# Antibody Fv substitutions against ribosomal protein bS20

The target is small ribosomal subunit protein bS20 from *Mycoplasmopsis synoviae*: MANIKSKIKNISRIETARVKNAAIKSRVKKAIRKAREAILENSPKAQELVNKAHHEIGKAVSKGVMHLNKGARKSSRLDLFYNKTKTQ

Starting Fv, with heavy chain (HC) and light chain (LC) each numbered sequentially: VH: QVQLVQSGAEVKKPGASVKVSCKASGYTFTYLDIHWVRQAPGQRLEWMGWINLYKGETKYSQKFQGRVTITRDTSASTAYMELSSLRSEDTAVYYCAGNLLLYDYPFTLQYWGQGTLVTVSS VL: DIQMTQSPSTLSASVGDRVTITCRASQSIRGDLAWYQQKPGKAPKLLIYDADDLDSGVPSRFSGSGSGTEFTLTISSLQPDDFATYYCQQAKQPPLTFGQGTKVEIK

Computed backbone of the complex, before any changes:
Amino acid sequence: MANIKSKIKNISRIETARVKNAAIKSRVKKAIRKAREAILENSPKAQELVNKAHHEIGKAVSKGVMHLNKGARKSSRLDLFYNKTKTQ
Amino acid sequence: QVQLVQSGAEVKKPGASVKVSCKASGYTFTYLDIHWVRQAPGQRLEWMGWINLYKGETKYSQKFQGRVTITRDTSASTAYMELSSLRSEDTAVYYCAGNLLLYDYPFTLQYWGQGTLVTVSS
Amino acid sequence: DIQMTQSPSTLSASVGDRVTITCRASQSIRGDLAWYQQKPGKAPKLLIYDADDLDSGVPSRFSGSGSGTEFTLTISSLQPDDFATYYCQQAKQPPLTFGQGTKVEIK
Repeated sequence: MANIKSKIKNISRIETARVKNAAIKSRVKKAIRKAREAILENSPKAQELVNKAHHEIGKAVSKGVMHLNKGARKSSRLDLFYNKTKTQ
Repeated sequence: QVQLVQSGAEVKKPGASVKVSCKASGYTFTYLDIHWVRQAPGQRLEWMGWINLYKGETKYSQKFQGRVTITRDTSASTAYMELSSLRSEDTAVYYCAGNLLLYDYPFTLQYWGQGTLVTVSS
Repeated sequence: DIQMTQSPSTLSASVGDRVTITCRASQSIRGDLAWYQQKPGKAPKLLIYDADDLDSGVPSRFSGSGSGTEFTLTISSLQPDDFATYYCQQAKQPPLTFGQGTKVEIK
């Protein structure tokens, strides 16, 4: 049986990872929302915010917070939305 | 934050039409998709159709094609669903449901109206 | 049309139980699946989108998993507020289609 000190250390490490992963997911959701809003508003910052959203998705995948296939699906939906919504 | 408020209950005779309204508030009206979903007593939810309020595009379930019309009035922040040639099996609660175009899950129904009971009886 | 089948149709459980509901699609919907809770006389409430993402304000005891054709909703410790009917819905393509529902009842 692992000693109490080792179990306490493991619980703290698990909780720290959970908070960090939640923060990464939150950044992805926020970045996607900002990009889509800029697209709907026809903002000159739309491309910049789309690029930032792709970057945050890529980071979440690279850090193992998001599965590769989910990240690819989110990036594809963002590009499709941008292309279908542009008024140029 | 987004709120969808529907018109009141209706009682109709077979062969009549019904038009249910769905007033949206709490966000930019044209940044919503609005779906219409009905639920007959004791039955599963049934999708009827959808309107993209940004472009005004509609799509209808084939079951209801030719009987359903979904429209919008942007100045009143209101979407409408009209169902014609009513039959007794059209008795159901009719919901409007929406999602913001800001979110990347377009066919997921995040916001729901309170429902409108339509009773079709002779 | 993509058919959605839920299992079980009815589930009896006690407060504190772990509850699992499954949903099967007739063809791959990738991760485009939502879960809803509905109480009598009320509109459905979104719980989960994209198969495993909690909607804002949904308690963390709810979780979703699955991809392709098989999906699961889990309630880790059932609470009194959780006695309701649950529906899965494919969000891949129109026509949007729902499972037949799973009624979670008090044992």

All structures and effects here come from computational prediction, with no laboratory measurement.

## 1. HC Y27W + LC D50N

HC Y27 in CDR-H1 hydrogen-bonds to target E37, and LC D50 in CDR-L2 forms salt bridges with target K74 and R77. The predicted effect of replacing both is negative.

HC W27 makes no lasting contact, LC N50 only grazes its partners, and HC D104 loses its bridge to target R77. Removing the hydroxyl, the charge or both may be responsible. The starting design remains the parent sequence.

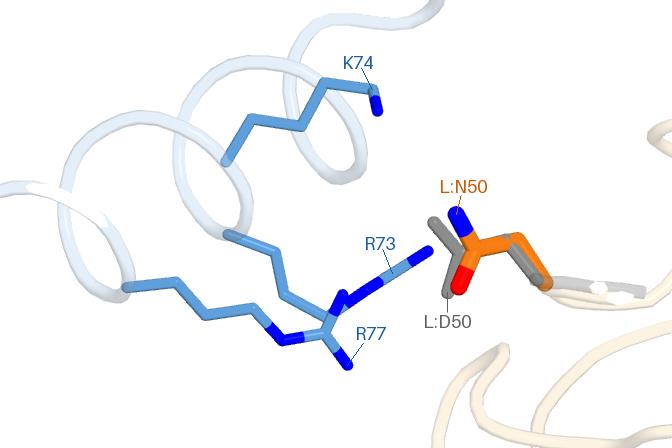
LC D50N with target R73, K74 and R77, showing the old side chain in gray, the new one in orange and target residues in blue. These views use one predicted model apiece and draw its polar contacts as dashes; the discussion ignores those that don't recur across predictions.

## 2. LC G31Q + LC Y49W

LC G31 in CDR-L1 lightly contacts target R73, while framework residue LC Y49 hydrogen-bonds to target K29. This mutant is predicted to diminish binding.

LC W49 rests against target K29 without the hydrogen bond, and LC Q31 brushes target K70. LC D32 loses its salt bridges to target R73 and R77, and LC R30 approaches the like-charged R73. Poorer charge pairing is a plausible cause.

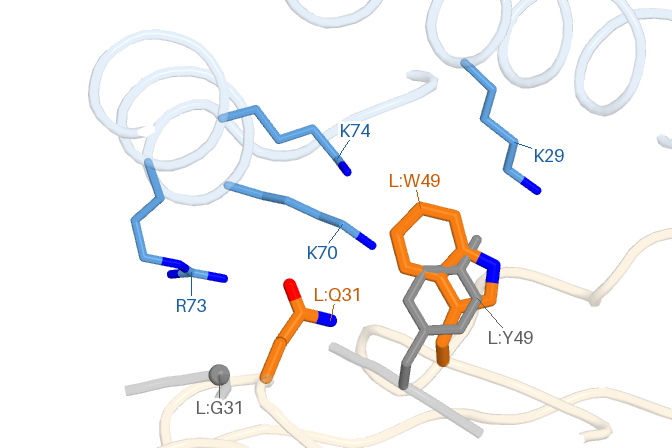
LC Y49W and LC G31Q with target K29, K70, R73 and K74.

## 3. HC Y31R + HC Y54N

HC Y31 in CDR-H1 lies against target L40. HC Y54 in CDR-H2 contacts target L40 and T85 and hydrogen-bonds to the L40 backbone. The modelled interaction gets weaker.

HC R31 keeps its contact, but HC N54 disengages, probably being too short. HC K55 also loses its hydrogen bond to the target K84 backbone, and HC L101 leaves target F81.

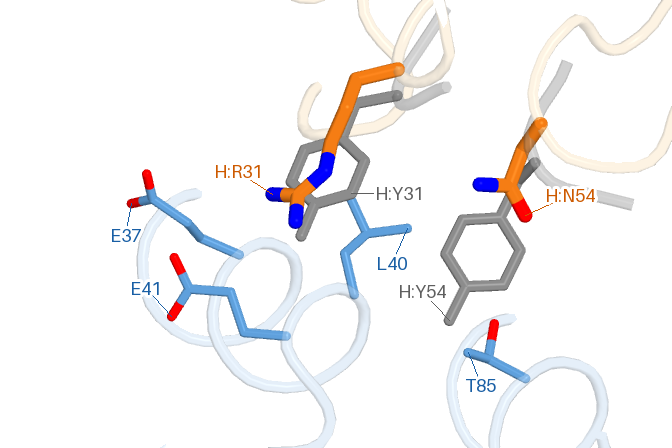
HC Y31R and HC Y54N with target E37, L40, E41 and T85.

## 4. HC Y54R + LC R30K

HC Y54 engages target L40 and T85, whereas LC R30 in CDR-L1 is only marginally in touch with target R73. The pair is computed to be favorable and enters the parent sequence.

HC R54 gives up target T85 but preserves the L40 contact and backbone hydrogen bond, consistent with arginine's long stem and hydrogen-donating tip. LC K30 stays peripheral. No new contact explains the gain, and neither substitution is isolated.

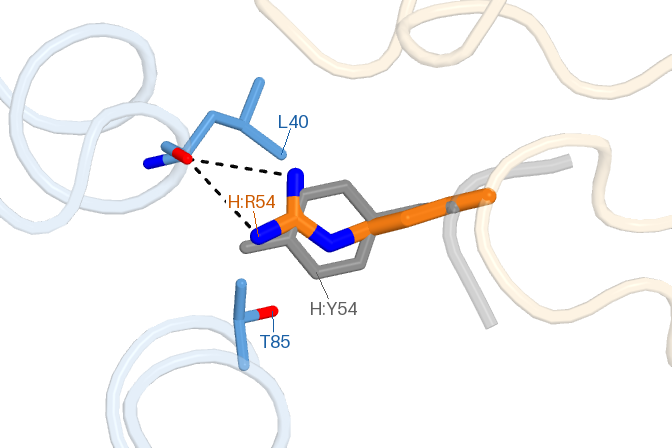
HC Y54R with target L40 and T85.

## 5. HC Y31R + HC L102I

HC Y31 touches target L40, and HC L102 in CDR-H3 sits against target E37 and L40. Predicted binding is essentially unchanged, so the parent sequence stands.

HC R31 adds a salt bridge to target E41. HC I102 contacts target R33 and E37, and its backbone hydrogen-bonds to R36. These gains may be offset by losing the HC R54 hydrogen bond and the HC Y103 contact with target R33.

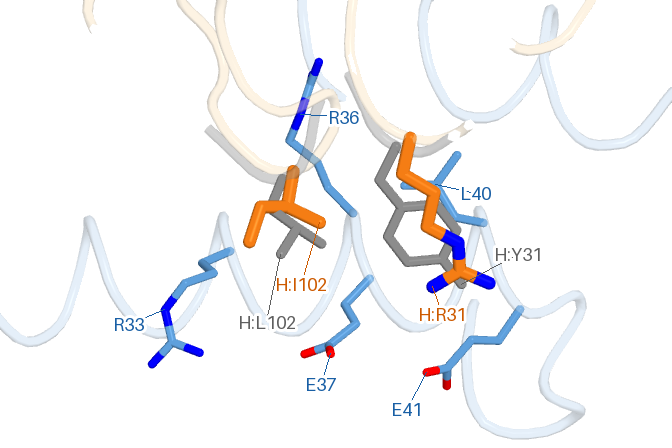
HC L102I and HC Y31R with target R33, R36, E37, L40 and E41.

## 6. HC L102I + LC Y49I

HC L102 contacts target E37 and L40, and LC Y49 hydrogen-bonds to target K29. The mutant is predicted to boost binding, and both substitutions join the parent sequence.

HC I102 lies against target R33 and E37, whose aliphatic stems may suit its branched shape. LC I49 has no persistent contact, so the bond to target K29 appears dispensable. The HC D104 backbone also loses a hydrogen bond to target R77. The contacts leave the source of the gain unclear.

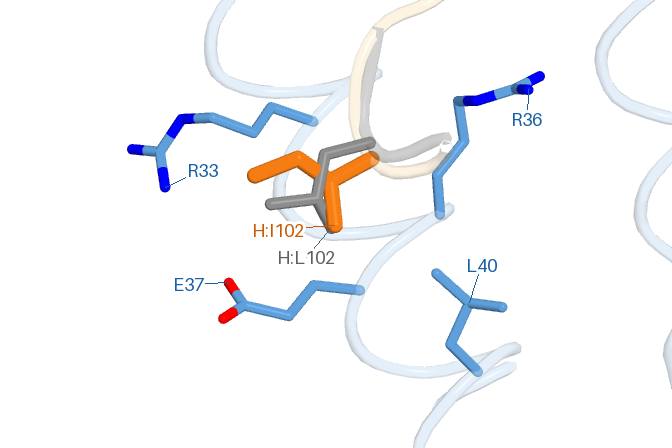
HC L102I with target R33, R36, E37 and L40.

## 7. HC Y31R + LC G31S

HC Y31 rests on target L40, and LC G31 skims target R73. The substitutions are computed to be unfavorable.

HC R31 bridges to target E41, and LC S31 hydrogen-bonds to target R73. However, the HC K55 bond to target K84, the HC L101 contact with target F81 and the HC D104 bridge to target R36 disappear. These losses may outweigh the new bonds.

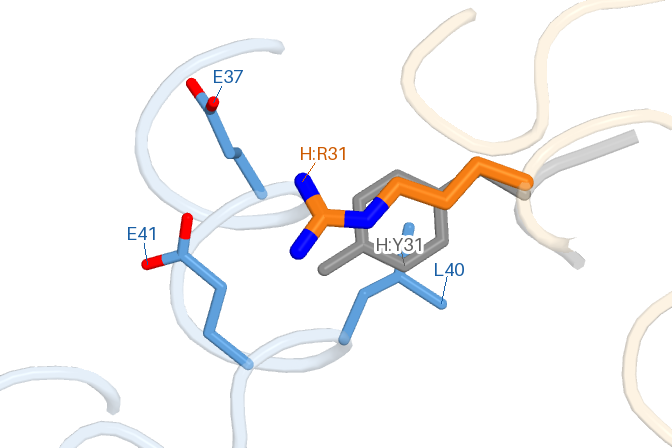
HC Y31R with target E37, L40 and E41.

## 8. HC Y31R + LC K30S

HC Y31 contacts target L40, while LC K30 has no consistent partner. Here the predicted effect is negative.

HC R31 again pairs with target E41, and LC S30 grazes target R73. The cost may lie in CDR-H3, where HC D104 loses its bridges to target R36 and R77 and HC P106 leaves R77.

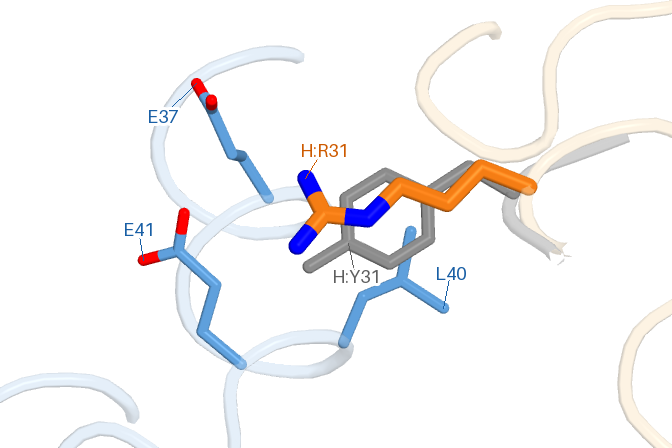
HC Y31R with target E37, L40 and E41.

## 9. HC Y103E + HC Y105N

In CDR-H3, HC Y103 lies against target R33 and hydrogen-bonds through its backbone to R36. HC Y105 brushes target K29. Replacing both weakens the modelled interaction.

HC E103 keeps the backbone bond and forms a salt bridge with target R33, while HC N105 grazes target R77. Bridges from HC D104 to target R36 and LC D50 to target R73 are lost, suggesting that the tyrosines help position neighboring residues.

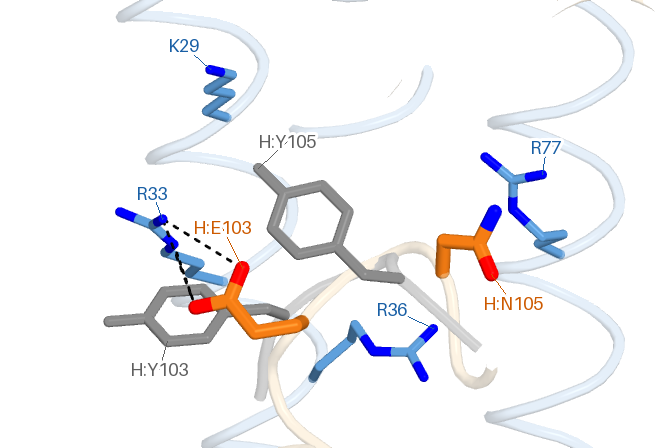
HC Y103E and HC Y105N with target K29, R33, R36 and R77.

## 10. HC Y31R + LC Q93E

HC Y31 touches target L40, and LC Q93 in CDR-L3 makes no regular contact. The combination is predicted to diminish binding.

HC R31 retains target L40 without bridging to E41, and LC E93 finds no partner. Bridges from HC D104 to target R36 and LC D50 to target R73 again break. An acid without a partner apparently cannot compensate.

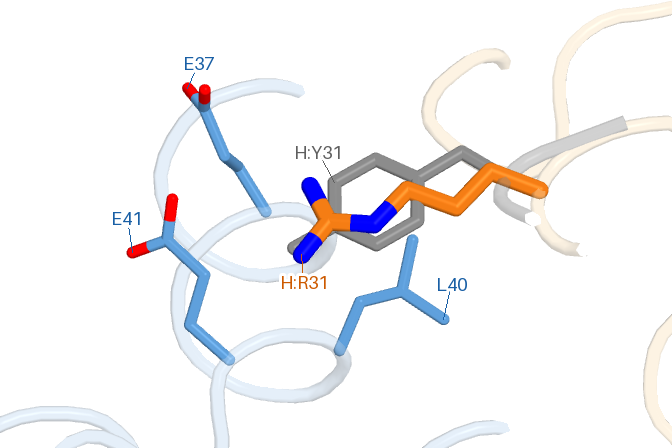
HC Y31R with target E37, L40 and E41.

## 11. HC I102K + HC P106L

HC I102 contacts target R33 and E37, and HC P106 in CDR-H3 rests against target R77. The computed result is unfavorable.

Both replacements keep those contacts, and HC K102 adds a bridge to target E37, but LC D50 loses its bridge to target R73. Placing lysine beside target R33, or removing proline's backbone constraint, may carry a cost.

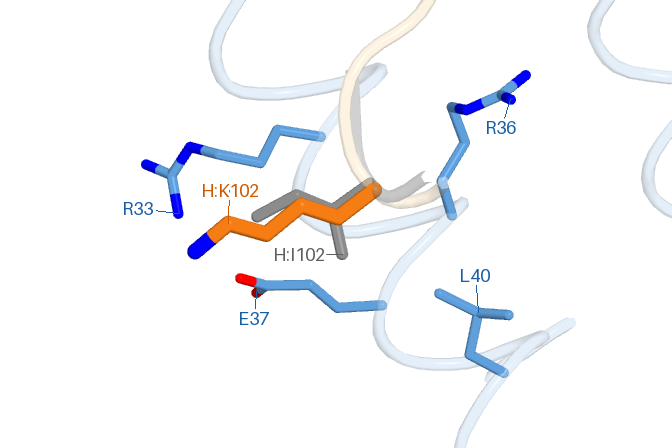
HC I102K with target R33, R36, E37 and L40.

## 12. HC Y103E + LC G31S

HC Y103 engages target R33 and R36, and LC G31 lightly touches target R73. With both substituted, the modelled interaction gets weaker.

HC E103 keeps its contacts and bridges to target R33, while LC S31 hydrogen-bonds to target R73. LC D50 trades target R77 for K70, and HC K55 releases target K84. The local contacts do not explain the decline, though these distant shifts might.

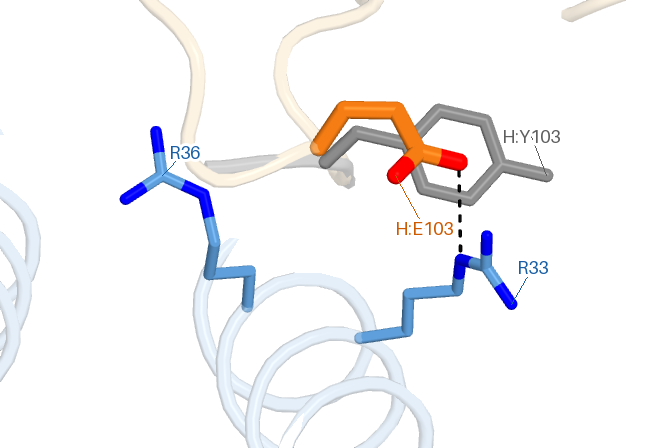
HC Y103E with target R33 and R36.

## 13. LC D50K + LC D52T

In the parent CDR-L2, LC D50 bridges to target R73, K74 and R77, and LC D52 to target K70. The predicted effect is strongly negative.

LC K50 sits near the like-charged target R77, and LC T52 disengages. HC D104 loses its bridge to target K74, and LC D53 switches from target K70 to K29. Repulsion and lost charge pairing probably both contribute.

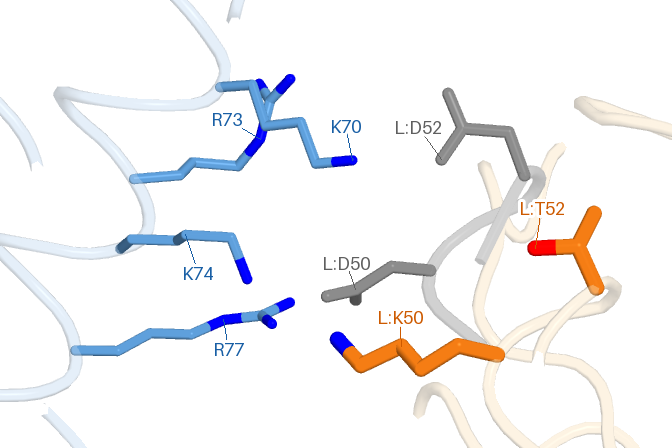
LC D50K and LC D52T with target K70, R73, K74 and R77.

## 14. HC L101Y + HC Y103V

HC L101 in CDR-H3 nestles against target L40 and F81, and HC Y103 against target R33. Both backbones hydrogen-bond to target R36. This mutant is predicted to diminish binding sharply.

HC Y101 keeps its contacts, but HC V103 no longer reaches target R33. The HC D104 bridge to target R36 and the HC K55 bond to target K84 also vanish. Extra bulk at HC 101 or lost bulk at HC 103 may displace the loop.

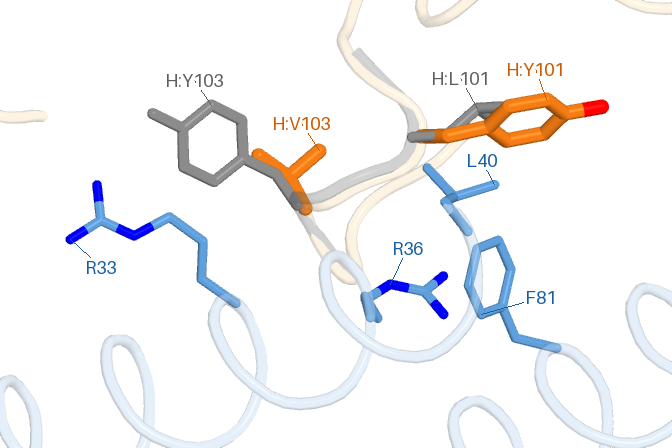
HC L101Y and HC Y103V with target R33, R36, L40 and F81.

## 15. HC Y31L + HC R54K

HC Y31 and HC R54 both contact target L40, the latter also bonding to its backbone. The modelled interaction becomes much weaker.

HC L31 stays in contact, but HC K54 does not. HC L101 separates from target L40 and F81, and HC K55 loses its bond to target K84. Positive charge alone seems insufficient at HC 54, where the flat, polar ends of arginine and tyrosine may fit better.

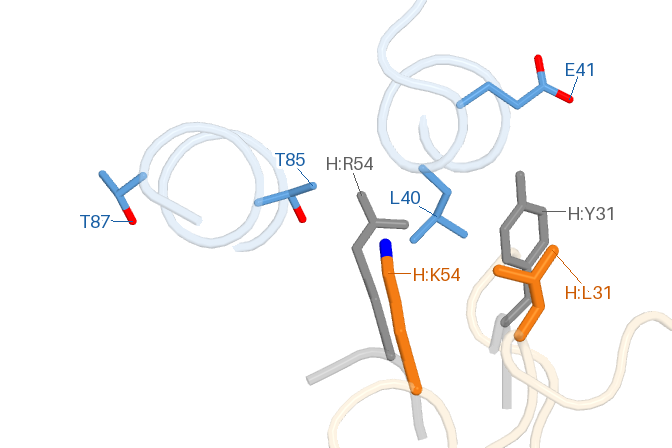
HC Y31L and HC R54K with target L40, E41, T85 and T87.

## 16. HC Y31Q + HC Y103Q

HC Y31 lies against target L40, and HC Y103 against target R33. Exchanging both for glutamine is computed to be highly unfavorable.

HC Q31 still touches target L40, while HC Q103 retains only its backbone bond to target R36. Contacts with target F81 and K84 are lost, as is the HC D104 bridge to target R36. Flexible amides probably substitute poorly for broad aromatic surfaces.

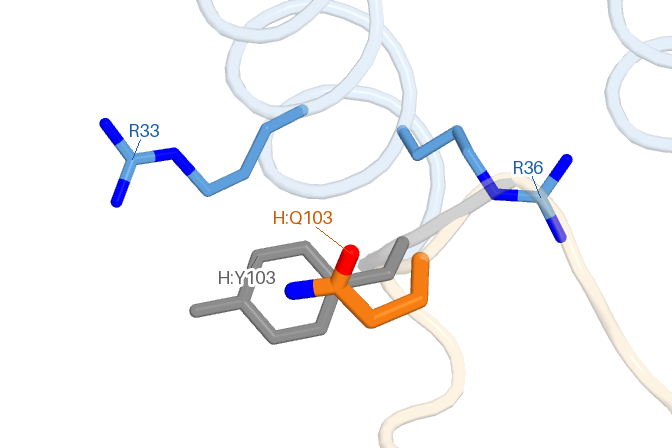
HC Y103Q with target R33 and R36.

## 17. HC Y31T + HC R54Y

HC Y31 contacts target L40, as does HC R54, which also hydrogen-bonds to its backbone. A large negative effect is predicted.

HC T31 disengages, and HC Y54 touches target L40 without the hydrogen bond. Target R36 loses its bond to the HC Y103 backbone and its bridge to HC D104. Since the starting design accommodates HC Y54, the short threonine is a plausible contributor, although it is not isolated.

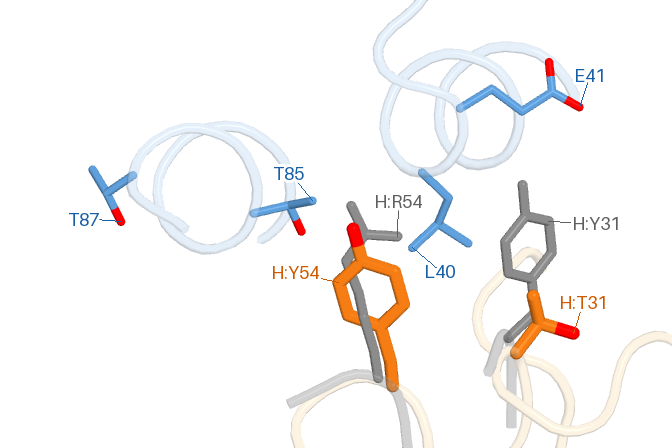
HC R54Y and HC Y31T with target L40, E41, T85 and T87.

## Best design and target preferences

The best design is mutant 6, carrying HC Y54R + HC L102I + LC R30K + LC Y49I. It has a confidently modelled interface and is predicted to bind better than the starting Fv.

Final sequence: VH: QVQLVQSGAEVKKPGASVKVSCKASGYTFTYLDIHWVRQAPGQRLEWMGWINLRKGETKYSQKFQGRVTITRDTSASTAYMELSSLRSEDTAVYYCAGNLLIYDYPFTLQYWGQGTLVTVSS VL: DIQMTQSPSTLSASVGDRVTITCRASQSIKGDLAWYQQKPGKAPKLLIIDADDLDSGVPSRFSGSGSGTEFTLTISSLQPDDFATYYCQQAKQPPLTFGQGTKVEIK

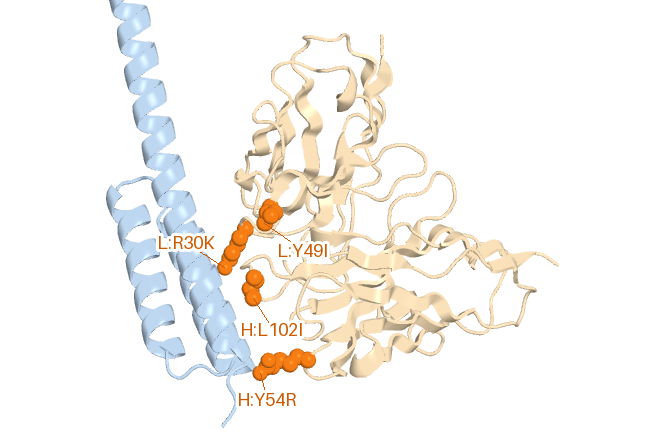
The final complex, with the target in pale blue, the binder in pale orange and side chains that differ from the start as orange spheres.

Because every mutant pairs substitutions, preferences at single positions are inferences. The predictions favor keeping acidic LC D32, LC D50, LC D52, LC D53 and HC D104 against the basic helical surface of target K70, R73, K74 and R77, with HC D104 also bridging to target R36.

Around target L40 and F81, they favor aromatic HC Y31, aliphatic HC L101 and a long hydrogen-bond donor such as HC R54. HC I102 and aromatic HC Y103 cover target R33, and the CDR-H3 backbone bonds to target R36. HC Y27, HC K55 and HC P106 add contacts with target E37, the K84 backbone and R77, respectively.

The predictions argue against neutralizing or reversing the CDR-L2 acids, replacing HC Y31 or HC Y103, and placing asparagine or lysine at HC 54. New salt bridges to target R33, E37 or E41 bring no net predicted gain in these mutants, so preserving the existing network appears more valuable than adding a charge pair.